# Substitutions in a nanobody designed against an archaeal MoaD/ThiS family protein

The nanobody covers a surface formed by two helices and a neighbouring strand of its target, a MoaD/ThiS family protein from a Euryarchaeota archaeon. Aromatic side chains form a nonpolar patch there, bordered by polar and charged groups. All structures and binding effects below are inferred by computation, not observed in experiments.

Target sequence: MGMNKLKFTLKLFASFREAFGNSSVEYEMPEGSTAGDLVEEVLTTFPSLERFRGHVVVTINKQSVSPEIKVEEGDEVSILPPVSGG

Starting nanobody: EVQLQASGGGLVQAGGSLRLSCAASRSIDNILTDGWYRQAPGKQRELVASITGPGNPYYPDSVKGRFAISRDNAENTVYLQMNSLKPEDTAVYYCNTRVVNGSDFWGQGTQVTVSS

Folding the sequences together gives this model.
């Protein structure tokens, strides 16, 4: 079964960087994947990050995006944990 | 193709211990996590322990303090030490490795049965 995959740069900060063990990785997802799909996959991969569900900011090419926005081949994607402050 | 082989299940009395092993057929590069999951009849599969590539373990509250996950890189094997077992721990246990490219590798299940 052939499935097209997107490749993009995933940049990781704070607790996300600690979980991955890197500040940046080349990441793959099925074509058509969204920012929300990425967050879901990361949180299911690293249960210690589950506490951030609903509070994560995703940027694509340095622009904050809503969860339904698709990731594209070669994008620079960042996952940012929430800013504390009440 | 990496194959995961889970073993170490069996029948044990409540309060007892078991050690599960998950051996990979070869070394796996770029691991995000290794994990142990369980599924009891009529229930969804649930995580019981995971360990990140860097070696940080995670446990849900239901098993914290009773279960311990570890990885032996030289043997390509991940272990789950299960202590103070309860009848509620009865399930088929599965191991899993997830790598950076989004691929999952799953072992076949090993049955754990805890008698009251």
């Amino acid at each position: 079964m052939g499935m097209n995959k997107l490749k993009f740069t995933l940049k990781l900060f704070a607790s996300f960087r600690e979980a991955f063990g890197n500040s940046s990785v080349e990441y793959e997802m099925p074509e058509g994947s969204t920012a929300g799909d990425l967050v879901e996959e990361v949180l299911t991969t690293f249960p210690s990050l589950e506490r951030f569900r609903g509070h994560v900011v995703v940027t694509i090419n340095k622009q904050s995006v809503s969860p339904e926005i698709k990731v594209e081949e070669g994008d620079e994607v960042s996952i940012l944990p929430p800013v504390s402050g009440g | 193709e990496v194959q995961l082989q889970a073993s170490g299940g069996g029948l044990v009395q409540a309060g007892g211990s078991l050690r599960l092993s998950c051996a990979a057929s070869r070394s796996i590069d770029n691991i995000l996590t290794d994990g142990w999951y369980r599924q009891a009849p009529g229930k969804q599969r649930e995580l019981v322990a995971s360990i990140t590539g860097p070696g940080n373990p995670y446990y849900p509250d239901s098993v914290k303090g009773r279960f311990a996950i570890s990885r032996d890189n030289a043997e390509n094997t991940v272990y789950l030490q299960m202590n103070s077992l309860k009848p509620e721990d009865t399930a088929v246990y599965y191991c899993n490795t997830r790598v950076v490219n989004g691929s999952d590798f799953w072992g076949q299940g090993t049955q754990v049965t805890v008698s009251s």

Numbering is sequential along each chain and follows no antibody scheme. Residues belong to the nanobody unless assigned to the target. Each mutant is built on and compared with the incumbent, the best design so far.

## 1. Positions 50, 58 and 98

Ser50Leu and Tyr58Phe in CDR2 accompany Arg98Ser in CDR3. Ser50 grazes target Pro47, Tyr58 rests on target Pro47 and Ser48, and Arg98 hydrogen-bonds to target Thr44 and Thr45.

The calculation strongly disfavors this mutant and finds no reliable pose. Removing the arginine's hydrogen bonding is a plausible cause, though the CDR2 substitutions may contribute.

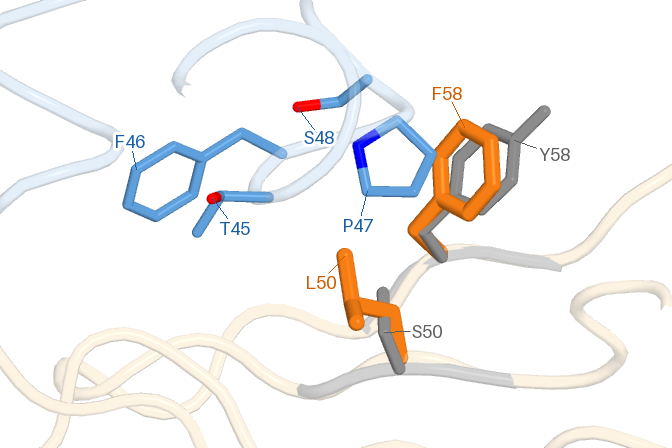
Tyr58Phe and Ser50Leu overlaid on the incumbent's pose near target Phe46, Pro47 and Ser48, with old side chains gray, new ones orange and target residues blue. In every panel, a dashed line is a polar contact in that particular model; some don't hold up in repeat predictions, and the text doesn't count them.

## 2. Position 54

Pro54Trp replaces a CDR2 proline lying against target Phe20 and Gly21.

It is predicted to impair binding severely, leaving the complex uncertain. The indole may be too large, or the loop may need proline's rigidity.

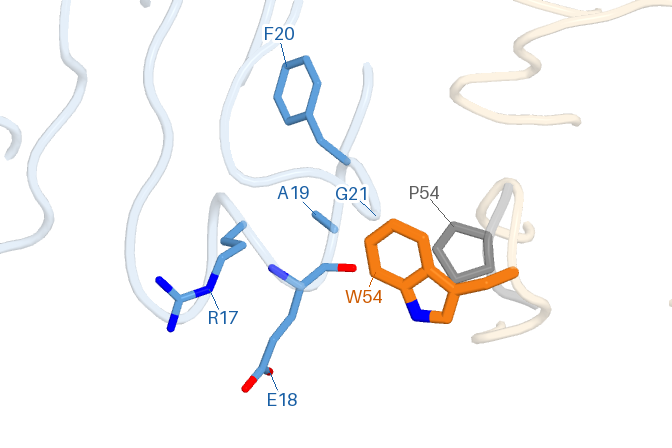
Pro54Trp overlaid on the incumbent's pose beside target Ala19, Phe20 and Gly21.

## 3. Position 102

Gly102Ser adds a hydroxyl-bearing side chain at a CDR3 position with no consistent target contact.

The substitution is predicted to improve binding and enters the incumbent. Ser102 hydrogen-bonds to target Glu41 and the backbone of target Glu28, probably tying the loop to both a helix and the strand.

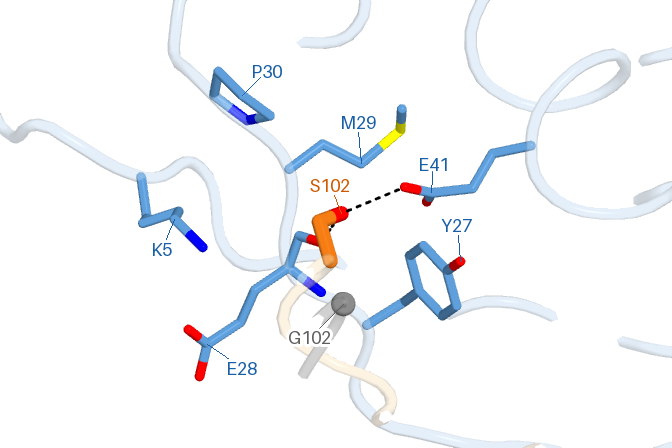
Gly102Ser near target Glu28, Met29 and Glu41.

## 4. Position 32

Leu32Tyr alters a CDR1 leucine nestled against target Phe20, Thr45 and Phe46.

A large impairment is predicted, with no dependable binding mode. This mostly nonpolar patch probably fits leucine more readily than a longer, rigid ring ending in a hydroxyl.

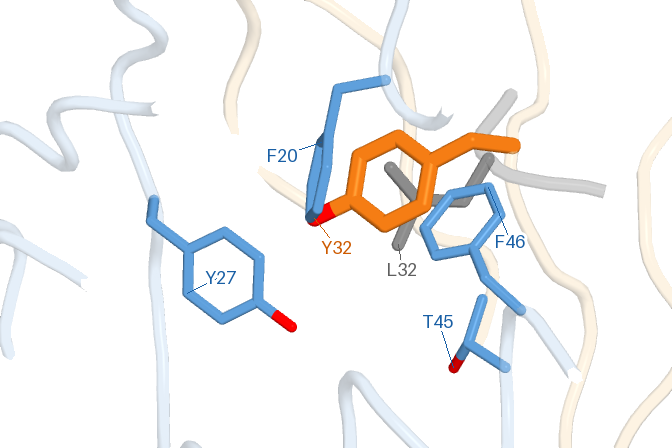
Leu32Tyr among target Phe20, Tyr27, Thr45 and Phe46.

## 5. Positions 32 and 58

Leu32Ser is paired with Tyr58Gln. The leucine contacts target Phe20, Thr45 and Phe46, and the tyrosine covers target Pro47.

The pair is predicted to be very damaging, and the nanobody cannot be placed with confidence. Both substitutions remove nonpolar surface from the interface, so either could be responsible.

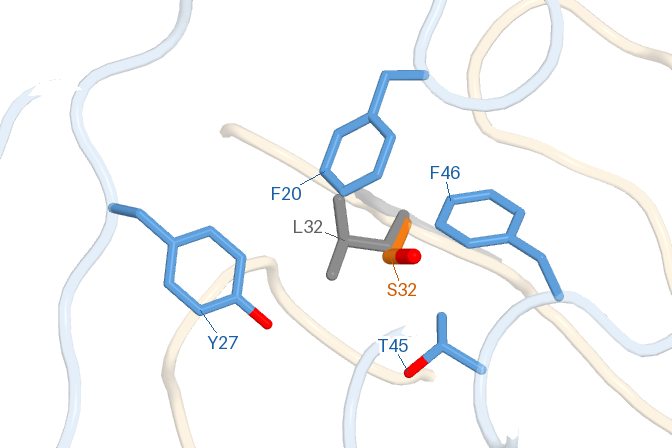
Leu32Ser overlaid on the incumbent's pose near target Phe20, Thr45 and Phe46.

## 6. Positions 54 and 56

Pro54Met and Asn56Lys both lie in CDR2, where the proline meets target Phe20 and Gly21 and the asparagine brushes target Glu18.

This mutant is heavily disfavored by the calculation and has no settled pose. Any attraction between lysine and the glutamate may be outweighed by losing the proline, although neither effect is isolated.

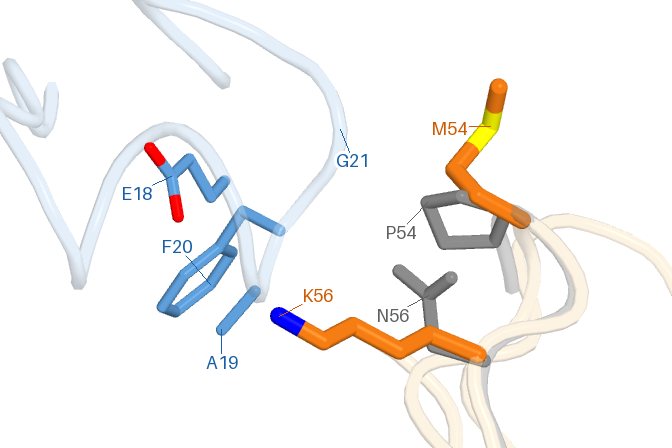
Pro54Met and Asn56Lys beside target Glu18, Phe20 and Gly21.

## 7. Position 101

Asn101Asp puts a negative charge in CDR3. Asn101 lies against target Glu28, and its backbone hydrogen-bonds to target Lys5.

Binding is predicted to be greatly impaired, and no trustworthy complex emerges. Since aspartate and asparagine are nearly identical in shape, repulsion from target Glu28 is the likely reason.

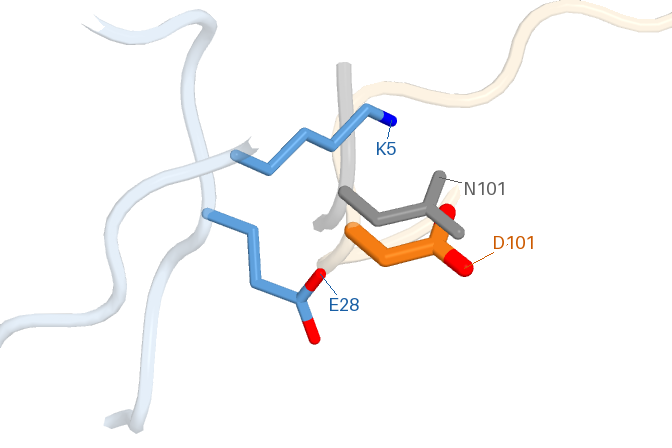
Asn101Asp between target Lys5 and Glu28.

## 8. Positions 33 and 101

Thr33Ala and Asn101Ser shorten two side chains. Thr33 in CDR1 contacts target Thr45 and Phe46, while Asn101 engages target Lys5 and Glu28.

The combination is predicted to be advantageous and is carried forward. Ser101 keeps the asparagine's contacts without adding charge, and Ala33 only skims its target neighbours. Reduced crowding is possible, but no new contact explains the gain.

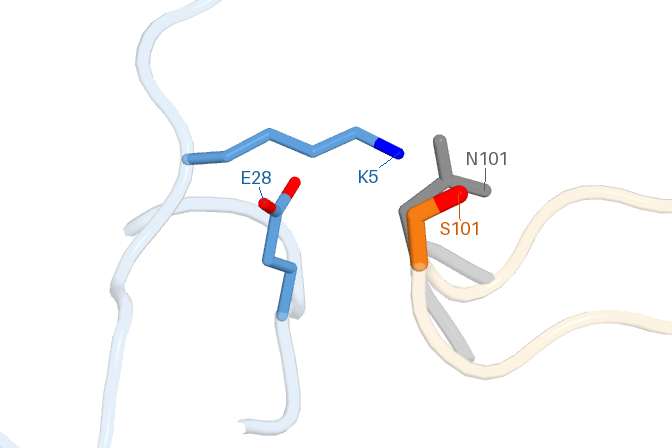
Asn101Ser with target Lys5 and Glu28.

## 9. Position 102

Ser102Thr adds a methyl group to the serine that bonds to target Glu41 and the target Glu28 backbone.

The calculation disfavors it by a wide margin. Thr102 loses both bonds, instead bonding to target Lys5 and leaning on target Met29 and Pro30. A hydroxyl alone appears insufficient, perhaps because branching changes its orientation.

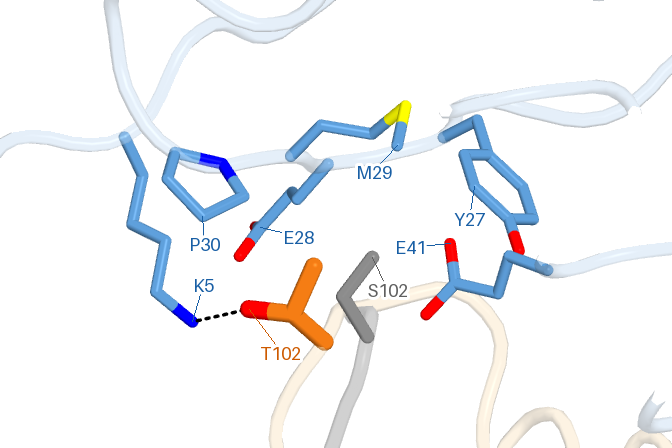
Ser102Thr near target Lys5, Glu28, Met29, Pro30 and Glu41.

## 10. Positions 50, 102 and 103

Ser50Tyr, Ser102Tyr and Ser103Thr enlarge three serines. Ser50 and Ser103 lightly touch target Pro47 and Lys5, respectively, and Ser102 bridges target Glu28 and Glu41.

Together they are predicted to be highly damaging. Tyr50 packs against target Phe46 and Pro47, Tyr102 against target Met29, Pro30 and Glu41, and Thr103 remains peripheral. Arg98 gains a salt bridge to target Glu41, but Tyr58 shifts from target Pro47 to Ser48, and Ser101 leaves target Glu28. The added contacts apparently cannot offset this rearrangement and the loss of Ser102's hydrogen bonds.

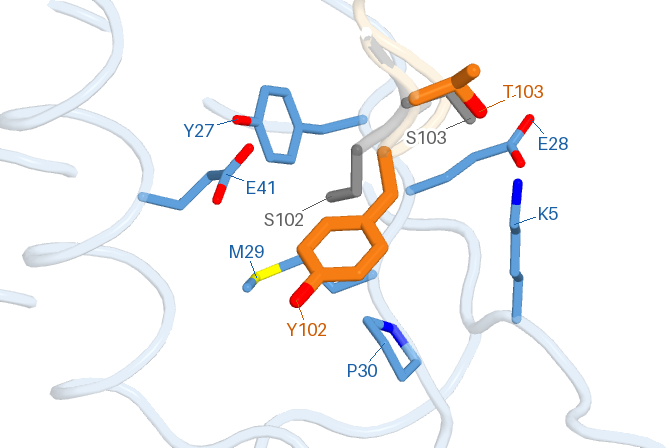
Ser102Tyr and Ser103Thr near target Lys5, Met29, Pro30 and Glu41.

## 11. Positions 33, 54 and 102

Ala33Leu, Pro54His and Ser102His span all three CDRs. Ala33 skims target Thr45 and Phe46, Pro54 sits on target Phe20 and Gly21, and Ser102 bonds to target Glu28 and Glu41.

The predicted damage is severe, with the pose unresolved. Each side chain grows, so crowding at any of these sites could account for it.

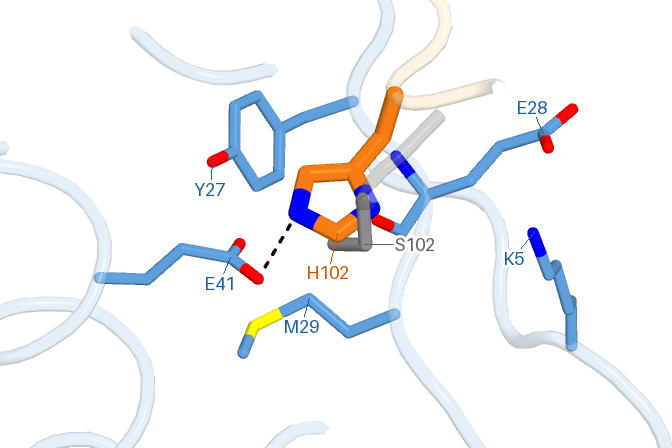
Ser102His near target Glu28, Met29 and Glu41.

## 12. Positions 53 and 100

Gly53Ala in CDR2 is combined with Val100Thr in CDR3. Gly53 has no persistent target contact. Val100 rests on target Tyr27 and shares a main-chain hydrogen bond with target Glu28.

The calculation favors this mutant, which becomes the incumbent. Thr100 preserves both contacts, Ala53 just reaches target Phe20, and Pro54 adds target Ala19. Alanine may steady CDR2, or threonine may suit the polar strand edge, but their contributions are not separated.

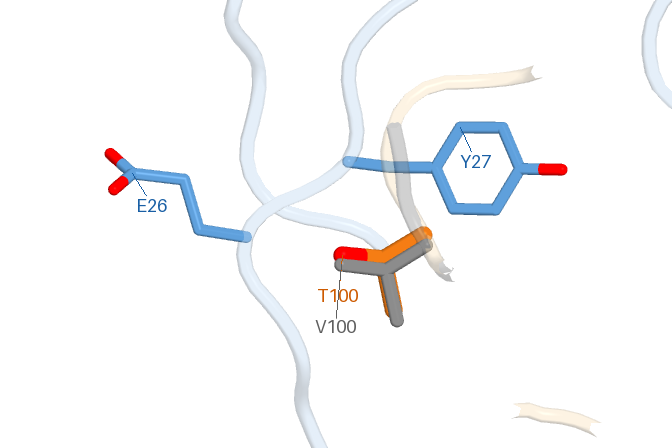
Val100Thr beside target Glu26 and Tyr27.

## 13. Positions 100 and 102

Thr100Val and Ser102Gly restore two starting residues. Thr100 contacts target Tyr27 and the Glu28 backbone. Ser102 here bonds to that backbone and to target Glu41, and also touches target Met29.

The reversions are predicted to impair binding sharply, and no convincing pose remains. Losing the serine hydroxyl probably matters, although the starting design adopts a pose with both of these residues.

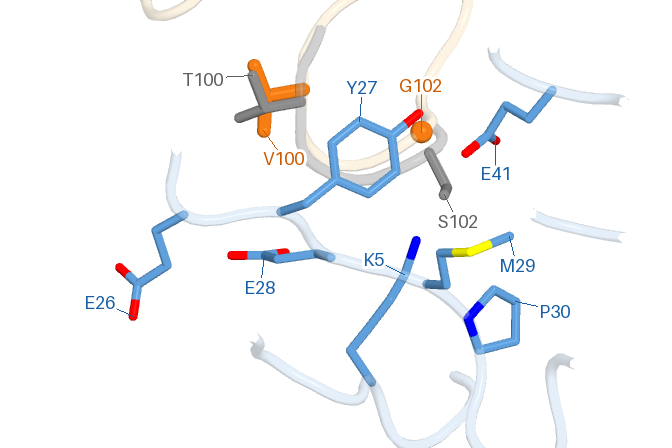
Thr100Val and Ser102Gly near target Tyr27, Glu28, Met29 and Glu41.

## 14. Positions 52, 58 and 103

Thr52Ser and Tyr58Trp in CDR2 accompany Ser103Glu in CDR3. Thr52 lies on target Phe46, Tyr58 lies on target Pro47, and Ser103 hydrogen-bonds to target Lys5.

This set is predicted to improve binding, and all three substitutions are retained. Trp58 covers target Pro47 and Ser48, Ser52 stays on target Phe46, and Ser50 now packs against target Pro47. Glu103 only grazes target Lys5, and Ser102 loses its main-chain bond to target Glu28 while keeping its side-chain bonds. Broader packing around the target proline is a plausible source of the gain.

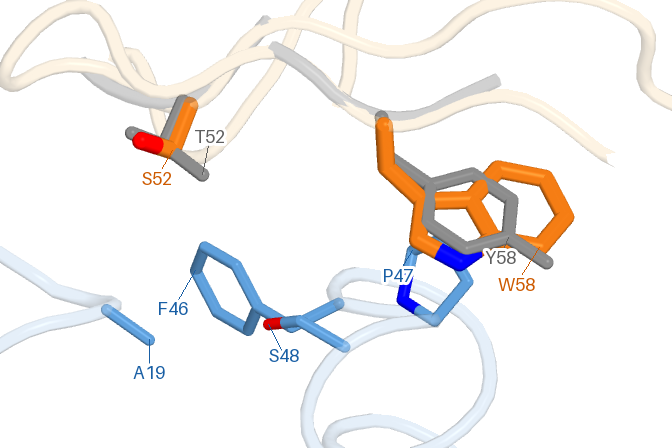
Tyr58Trp and Thr52Ser against target Phe46, Pro47 and Ser48.

## 15. Positions 33, 101 and 102

This mutant carries Ala33Thr, Ser101Thr and Ser102Gly. Ala33 brushes target Thr45 and Phe46, Ser101 engages target Lys5 and Glu28, and Ser102 links target Glu28 and Glu41.

It is strongly disfavored by the calculation. Thr33 packs more closely and Thr101 keeps its predecessor's contacts, but Gly102 scarcely reaches either glutamate. The missing hydrogen bonds offer the clearest explanation, though the threonines may share the cost.

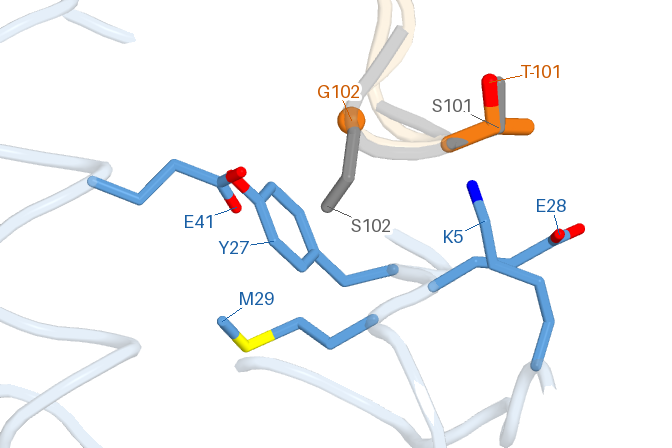
Ser102Gly and Ser101Thr near target Lys5, Glu28 and Glu41.

## 16. Position 31

Ile31Val trims a CDR1 side chain that makes no steady target contact.

It is predicted to be tolerated, with essentially no change, and the incumbent keeps isoleucine. Valine also stays clear of the target, which probably explains the indifference.

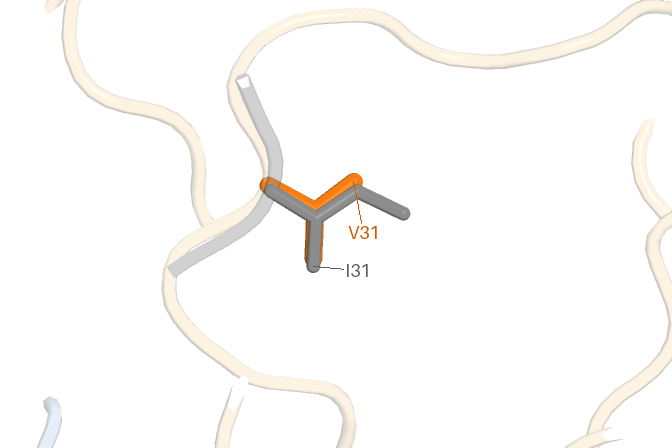
Ile31Val, with no target residue close enough to be drawn.

## 17. Positions 32 and 101

Leu32Ile and Ser101Ile introduce two isoleucines. Leu32 now contacts target Phe20, Tyr27, Thr45 and Phe46, and Ser101 meets target Lys5 and Glu28.

The mutant is predicted to be very damaging, and its placement is unreliable. Branching near the backbone may spoil the fit at position 32, or a hydrophobic residue may be unsuited to the charged surroundings of position 101.

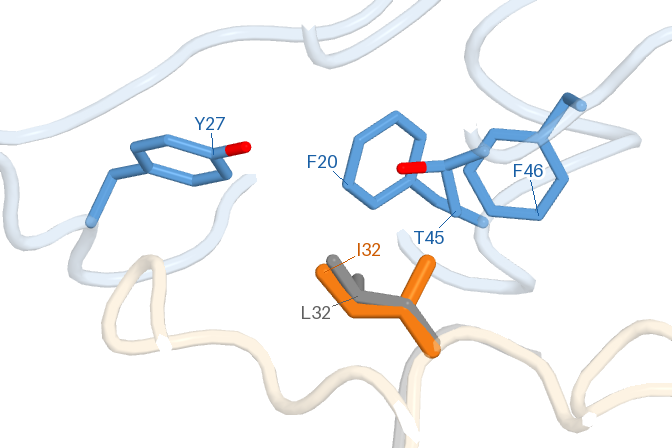
Leu32Ile among target Phe20, Tyr27, Thr45 and Phe46.

## 18. Position 53

Ala53Phe adds a ring where alanine lightly touches target Phe20.

The calculation disfavors it, though less heavily than the other rejected mutants. Phe53 only grazes target Phe20 and Asn22, and a hydrogen bond gained between Arg98 and target Thr44 does not compensate. The ring may remain largely exposed, adding bulk without useful packing.

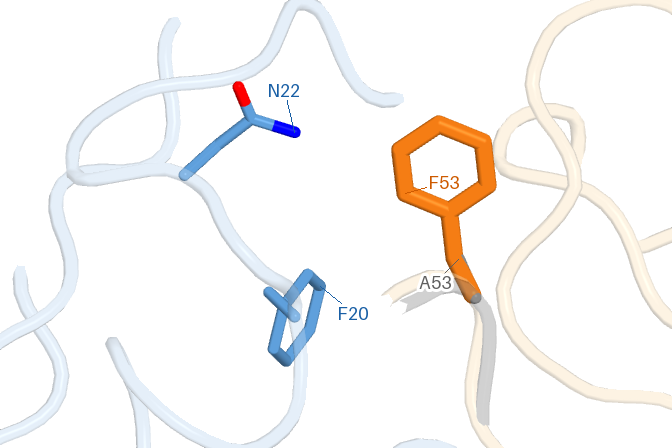
Ala53Phe near target Phe20 and Asn22.

## The final design and the target's preferences

The best design is mutant 14, which the calculation strongly favors over the starting nanobody and models with a confident interface. It carries Thr33Ala, Thr52Ser, Gly53Ala, Tyr58Trp, Val100Thr, Asn101Ser, Gly102Ser and Ser103Glu.

Final nanobody: EVQLQASGGGLVQAGGSLRLSCAASRSIDNILADGWYRQAPGKQRELVASISAPGNPWYPDSVKGRFAISRDNAENTVYLQMNSLKPEDTAVYYCNTRVTSSEDFWGQGTQVTVSS

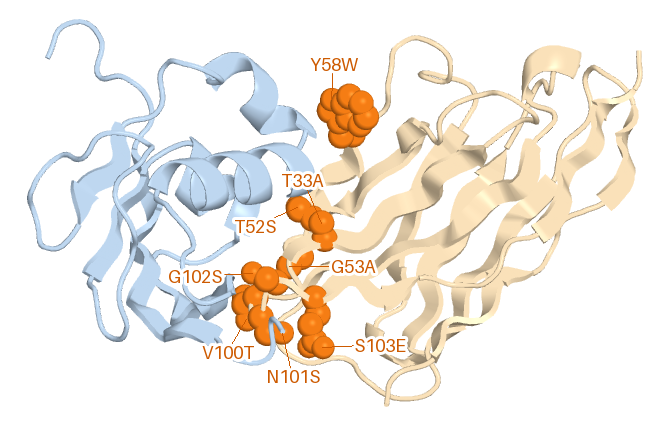
The final complex, with the target pale blue, the nanobody pale orange and side chains that differ from the start as orange spheres.

On the nonpolar surface, the predictions favor Leu32 against target Phe20, Tyr27, Thr45 and Phe46, and compact Pro54 against target Ala19, Phe20 and Gly21. The best design surrounds target Pro47 with aromatic Trp58, Ser50 and framework Leu47, and places Ser52 on target Phe46. Arg98 hydrogen-bonds to target Thr45, though its contribution is never isolated.

Along the strand, the predictions favor small, neutral polar residues. Thr100 pairs with the target Glu28 backbone, Ser101 sits by target Lys5 and Glu28, and Ser102, the best-supported gain, bridges that backbone and target Glu41. The predictions argue against large rings at positions 32, 53 and 54, a negative charge at 101, and any tested replacement of Ser102, even threonine.